Tuning a minibinder against heptaprenyl pyrophosphate synthase subunit A

The starting design is a helical minibinder of 77 residues that lays its first helix across a largely hydrophobic face of the target, heptaprenyl pyrophosphate synthase subunit A from Macrococcus. Its loops and third helix add contacts alongside. All structures and binding outcomes here are computed, not measured.

Target sequence: MSFYERFLNDIDQLKKRYPFFEMIQVNQDILAQTKLLDLDDQTKCAILAIDTSMRMQDMVDDSNKDRYVLSTDLLSALFYRYLASPFQQTQYQVLTECVARQNELKQLYSQSNDPVVKEKIDNIFVTPFMA

Starting binder: MELTERKADFFFELYAAVLIDLYEERDVNPSREELEDILDEVIEELKKENGLDEEYVKEMREVAKFLVDHLMKNRFV

Computed backbone of the complex, before any changes:
Amino acid sequence: MSFYERFLNDIDQLKKRYPFFEMIQVNQDILAQTKLLDLDDQTKCAILAIDTSMRMQDMVDDSNKDRYVLSTDLLSALFYRYLASPFQQTQYQVLTECVARQNELKQLYSQSNDPVVKEKIDNIFVTPFMA
Amino acid sequence: MELTERKADFFFELYAAVLIDLYEERDVNPSREELEDILDEVIEELKKENGLDEEYVKEMREVAKFLVDHLMKNRFV
């Protein structure tokens, strides 16, 4: 079973168990890049969870707030669970720093509209692992 | 918090239980006190239903404290 099949199975179980939970389609560029990384499957699943969570956070509005806020929370919880089985301290530190950095870059992008900043935002969770 | 597989399982289960409650109440931005009350109730129910000993419950409370801090400071991370 591929890491992506594992991830989608885990997502399907969340959809069945939690009535509020929904998720946008995994970003296909990130999926393609993640497939190529020299990482174990659980870290790859963690990348998909947190990348998708952060993209959904940008989509929160008054019409979806009650579902999207809780859904992104549940994806964050899943991200932590992927990194704890077994605990991957380095990957945990790198990826949580990426979240903080992405938020900083989003603030810069909102003020500058710089396409270089946009590219960094879009690839933040795979960039640290590229050769 | 030092993550272990058991602490991560606690984190997920406590987090999910909180999210169900917030969903049912239509209040996705609870206060710290509200979160603490929800988690105290969840932990006491789990202790009672599963006959958990005090050492196990202490670990759950440690994770709950981390979760409260996470939700108040780093939600969406």

Every mutation is in the binder, and each variant is compared with the working design, the best so far.

What happens with F12N/R75Y? Binder F12 sits among target L14, Y18, L74, A77, L78 and R81, while R75 forms a salt bridge with target D73. The variant ranks far lower, with no reliable pose. Losing the hydrophobic anchor, the charge pair or both could explain it.

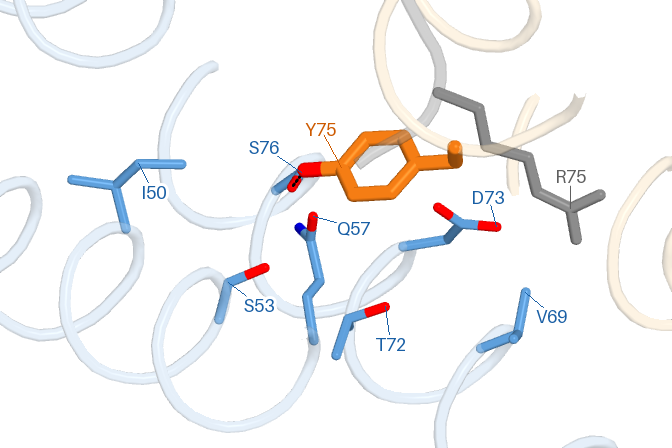
R75Y near target Q57, T72 and D73, with the old side chain gray, the new one orange and target residues blue. These views use one predicted model apiece and draw its polar contacts as dashes; the text follows the consensus of the predictions, so the two can differ.

How does L3F/K65E/F76S fare? L3 touches target A84, F87 and Y92, binder K65 has no lasting contact, and F76 rests on target Q57, hydrogen bonding through the backbone. The modelled interaction gets stronger, and this becomes the working design. F3 lies against target Y80 and F87, E65 stays clear and S76 only grazes Q57. Aromatic packing may contribute, though the three mutations share the credit.

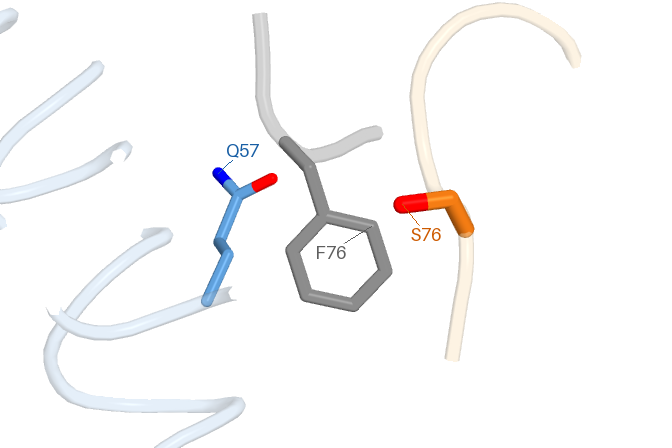
F76S beside target Q57, with the old binder overlaid on the new pose.

What about F3Y/A8L, with F3 against target Y80 and F87, and A8 just brushing target A84? This pair is expected to hurt badly. L8 settles on A84, but Y3 keeps only F87, so the lost Y80 contact may be part of the cost.

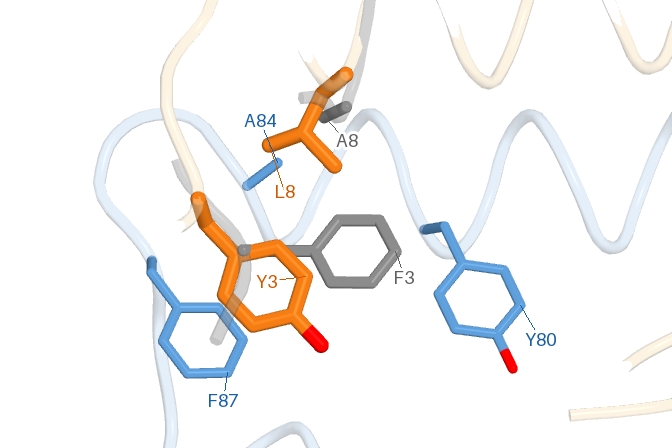
F3Y/A8L with target Y80, A84 and F87.

Does F12W/Y23L suit the surface? F12 occupies the patch around target L74 and L78, and Y23 covers target P19, F20 and L70. The variant ranks much lower. W12 retains only target A77 and R81, L23 trades P19 for Y18, and the binder shifts, breaking its Y15 hydrogen bond to target D73. Tryptophan may be too large here, although Y23L is also a suspect.

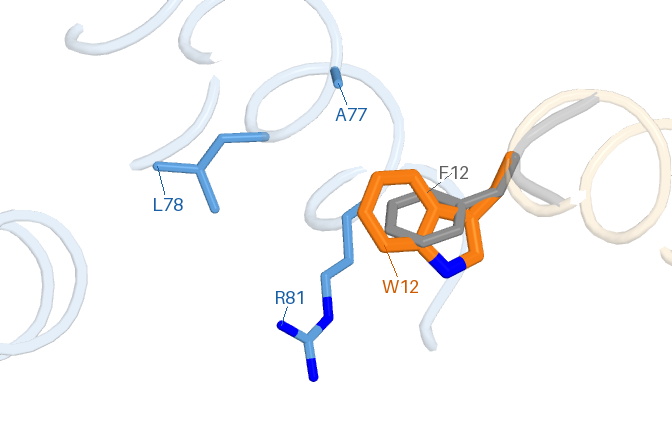
F12W near target A77, L78 and R81, with the old binder overlaid on the new pose.

What does F3Y do alone, adding a hydroxyl to the ring that meets target Y80 and F87? The modelled interaction weakens. Y3 has no lasting contact, though binder E5 gains a hydrogen bond to target S85. The hydroxyl probably fits this nonpolar spot poorly, and the larger drop with F3Y/A8L suggests that A8L carries its own penalty.

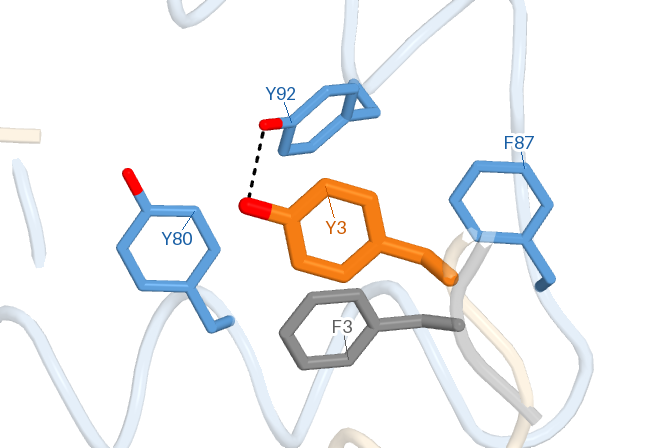
F3Y with target Y80, F87 and Y92.

And F3N/N29E, which replaces that same ring and a loop residue skimming target K65? It ranks far lower, and no dependable pose emerges. Asparagine likely cannot replace the ring's packing, but N29E is not tested alone.

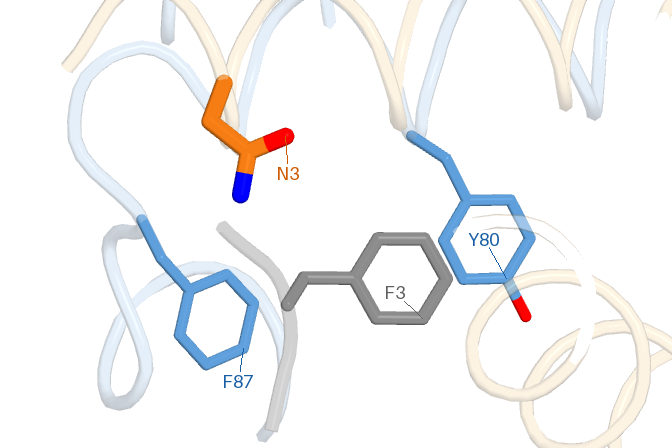
F3N near target Y80 and F87, with the variant overlaid on the earlier pose.

Can one carbon matter, as in V28I? This loop valine nestles against target K65, D66, V69 and L70. The mutation is expected to help and is carried forward. I28 touches K65, V69 and L70, so it finds no new partner, but it may fill the space more snugly.

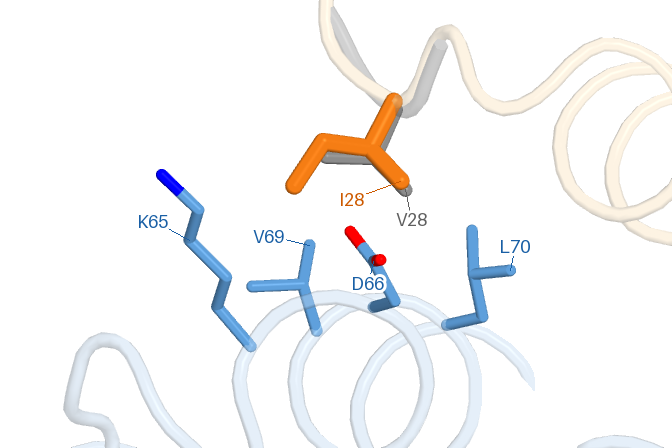
V28I among target K65, D66, V69 and L70.

Where does M1Q/F3T/L22R lead? M1 grazes target Y92, F3 meets target Y80 and F87, and L22 leans on target L70. The ranking falls steeply, and the binder has no trustworthy placement. All three mutations swap nonpolar side chains for polar or charged ones, so lost hydrophobic packing is a plausible cause.

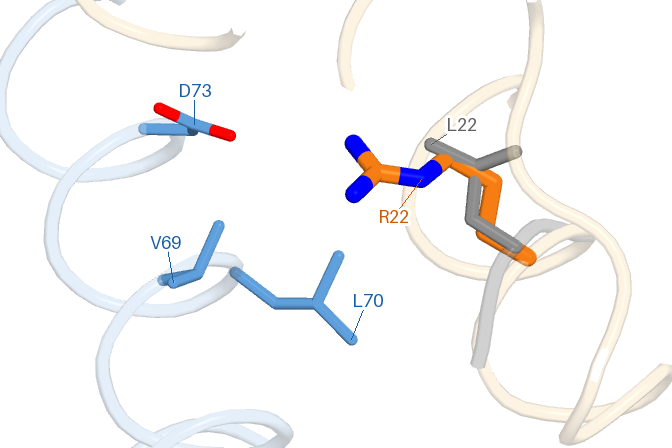
L22R near target V69, L70 and D73.

What follows from R75E, which reverses the charge paired with target D73? The modelled interaction gets much weaker. E75 holds no steady contact, and binder F11 leaves target A77. Two acidic side chains would be expected to repel.

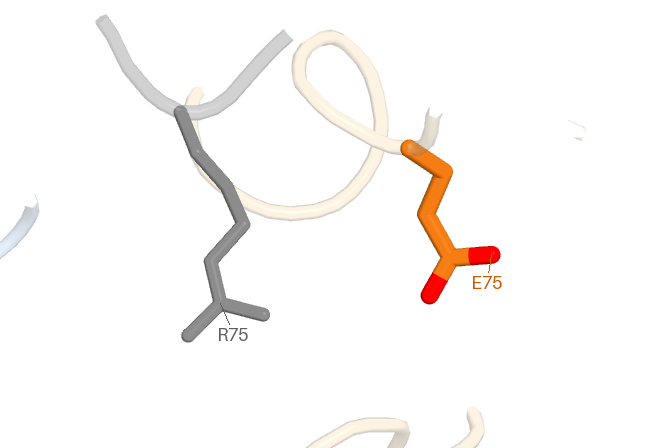
R75E, with the old binder overlaid on the new pose and no target residue close enough to draw.

Would R75V, placing a neutral residue opposite target D73, behave differently? It too ranks far lower. V75 hardly reaches D73, F11 again leaves target A77, and binder E5 loses a backbone hydrogen bond to target A84. Since valine brings no charge repulsion, the salt bridge itself appears to matter.

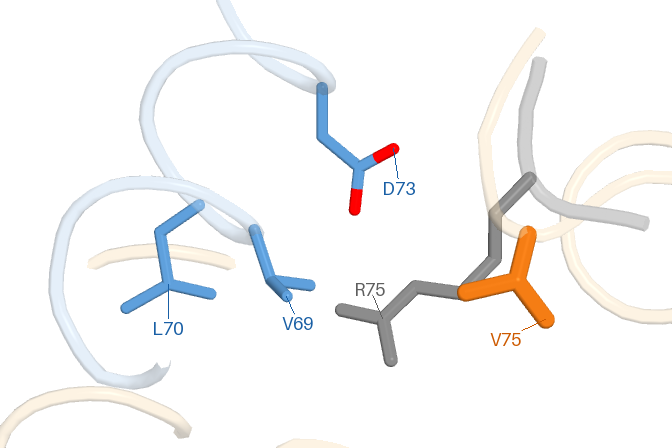
R75V with target V69, L70 and D73.

How about Y15M/V77Q? Y15 touches target D73 and A77 and hydrogen bonds to D73, while binder V77 lies on target F79, Y80, T96 and V99. The variant ranks higher and becomes the working design. M15 keeps the packing without the hydrogen bond, and Q77 instead bonds to target N103. Binder H70 and L71 also pick up target Y80 and D73, respectively. Flexible methionine may let the helices settle, or the new hydrogen bond may be responsible.

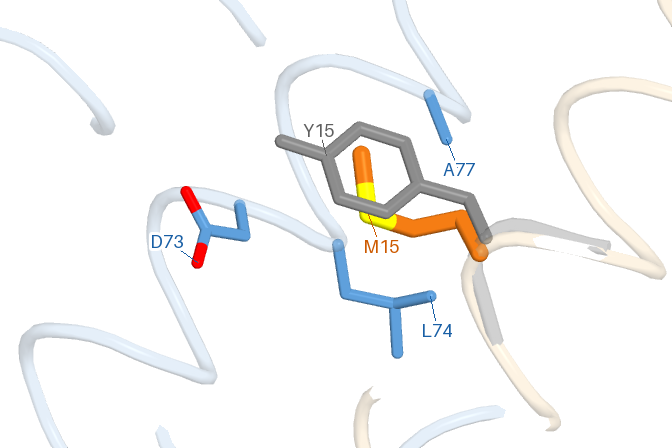
Y15M beside target D73, L74 and A77.

What comes of Y23R/I28T? Y23 covers target P19, F20 and L70, and I28 now touches target K65, D66, V69 and L70. The pair is expected to hurt. R23 lets go of P19, and T28 of K65 and V69, suggesting that more polar side chains cover this patch less well.

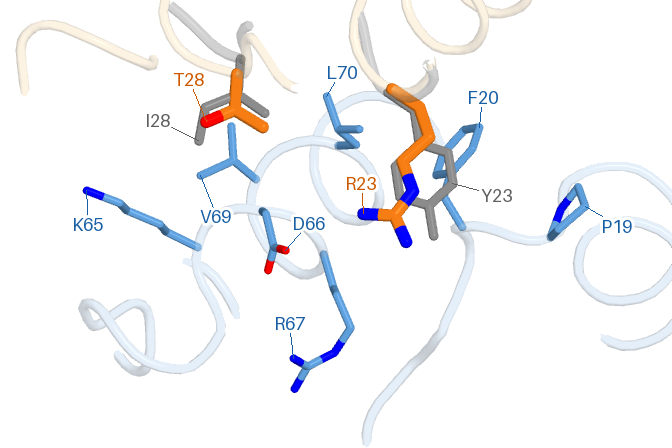
Y23R/I28T near target P19, F20, K65, V69 and L70.

Is the interface sensitive to A8G/I20N? A8 brushes target Y80, R81 and A84, while I20 rests on target Y18, P19 and F20. The ranking is essentially unchanged, and the working design stays. G8 and N20 only graze the target, so these positions may contribute little, unless binder F3's new contact with target A84 compensates.

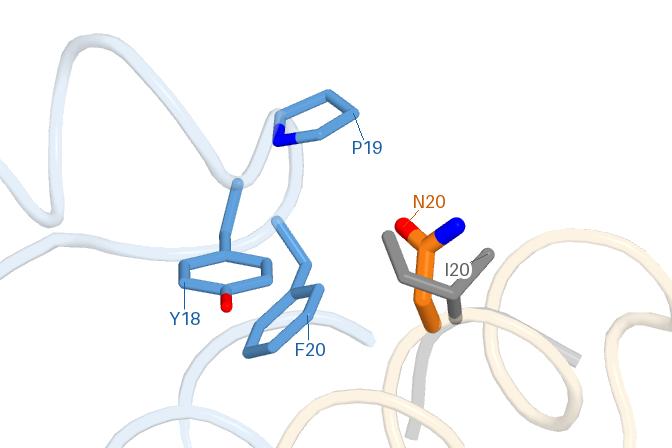
I20N beside target Y18, P19 and F20.

What does F10V/N74R bring? F10 has no regular partner on the target, and N74 just reaches target D73. The modelled interaction strengthens, and both mutations are kept. V10 remains uninvolved, but R74 forms a salt bridge with D73 and hydrogen bonds to target S53, Q57 and T72, including the T72 backbone. Binder H70 also bonds to target S76. Arginine's reach and charge are the likely explanation, though its effect is not isolated.

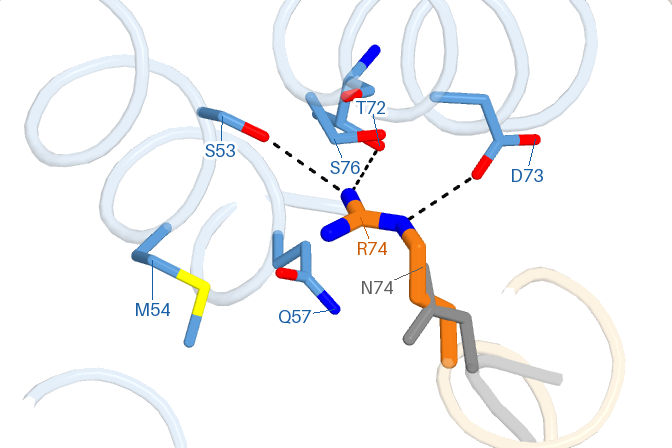
N74R among target S53, Q57, T72 and D73.

How does the target take F11L/A16R, given that F11 lies on its A77 and Y80, and A16 on its Y18? The variant ranks lower. L11 keeps only Y80, and R16 touches Y18 while binder F12 loses it. Leucine may be too short, or arginine may crowd the neighboring ring.

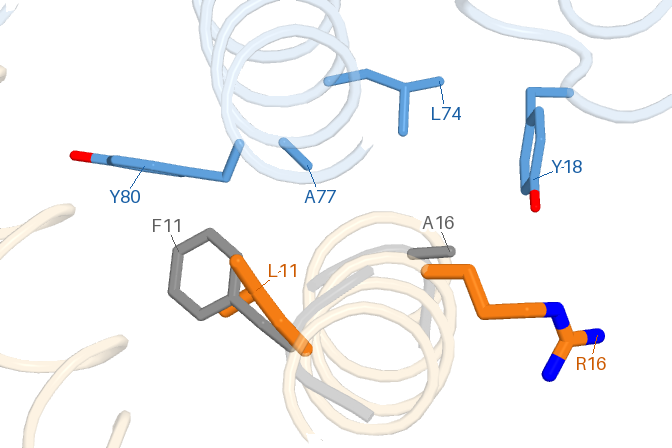
F11L/A16R with target Y18, L74, A77 and Y80.

What if A8I/R75E changes both the light touch on target Y80, R81 and A84 and the salt bridge to target D73? Predicted binding is much weaker. I8 packs against all three and target F87, but E75 has no stable partner and binder F12 loses target L14. R75E was already costly alone, so the effect of A8I is unclear, and R74 does not appear to substitute for R75.

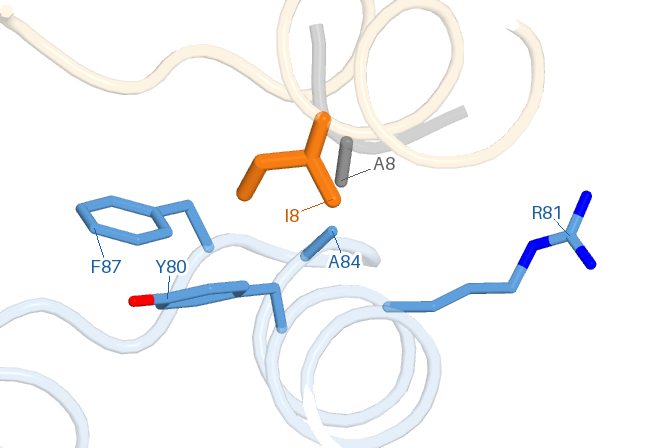
A8I near target Y80, R81, A84 and F87.

Which way does F11Y/I20Q go? F11 spans target A77 and Y80, and I20 touches target Y18. The pair is expected to hurt. Y11 keeps both partners and Q20 only skims the target's Y18 loop, while binder F12, M15 and Q77 lose packing on target Y18, D73 and N103, respectively. Since I20N was tolerated alongside A8G, the added hydroxyl may be the problem, but the contacts do not settle it.

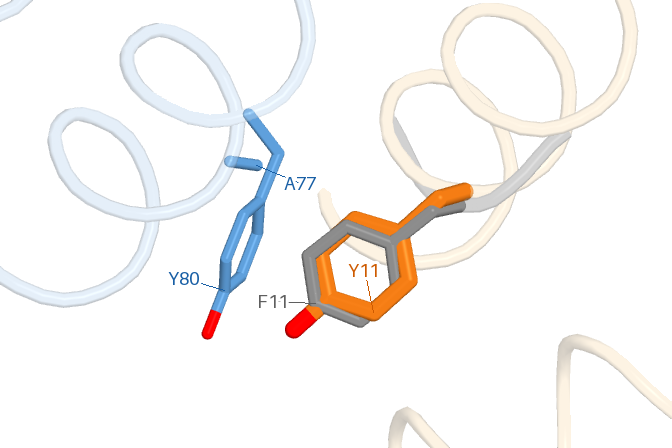
F11Y beside target A77 and Y80.

The best design overall carries L3F/F10V/Y15M/V28I/K65E/N74R/F76S/V77Q. It ranks far higher than the start, and its interface is predicted with confidence.

Final binder: MEFTERKADVFFELMAAVLIDLYEERDINPSREELEDILDEVIEELKKENGLDEEYVKEMREVAEFLVDHLMKRRSQ

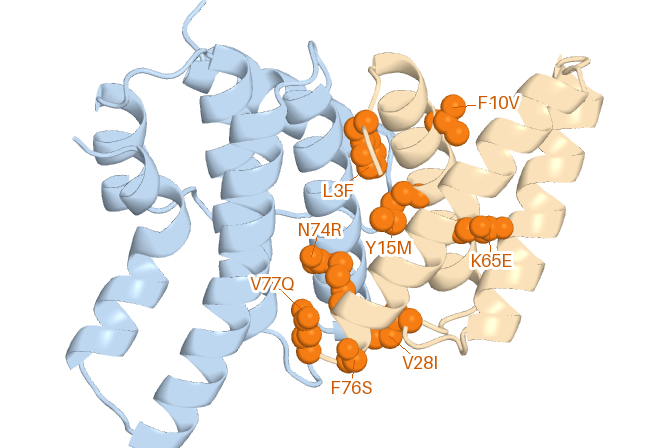
The final complex, with the target pale blue, the binder pale orange and side chains that differ from the start as orange spheres.

The predictions favor a hydrophobic binder face with positive charge beside target D73. Binder R75 has the clearest support, and R74 adds a second salt bridge and hydrogen bonds. They favor phenylalanine at binder position 3 against target Y80 and F87, and isoleucine over valine at 28 against target V69 and L70.

On evidence from combined mutations, they also favor keeping binder F12 in the patch around target L74 and L78, F11 across target A77 and Y80, and L22 and Y23 on target L70. Binder M15 and Q77 are favored as a pair, while position 20 seems more forgiving. The changes to avoid are an acidic or neutral replacement for R75, a polar group at position 3 and, less certainly, extra bulk at positions 8, 12 and 16.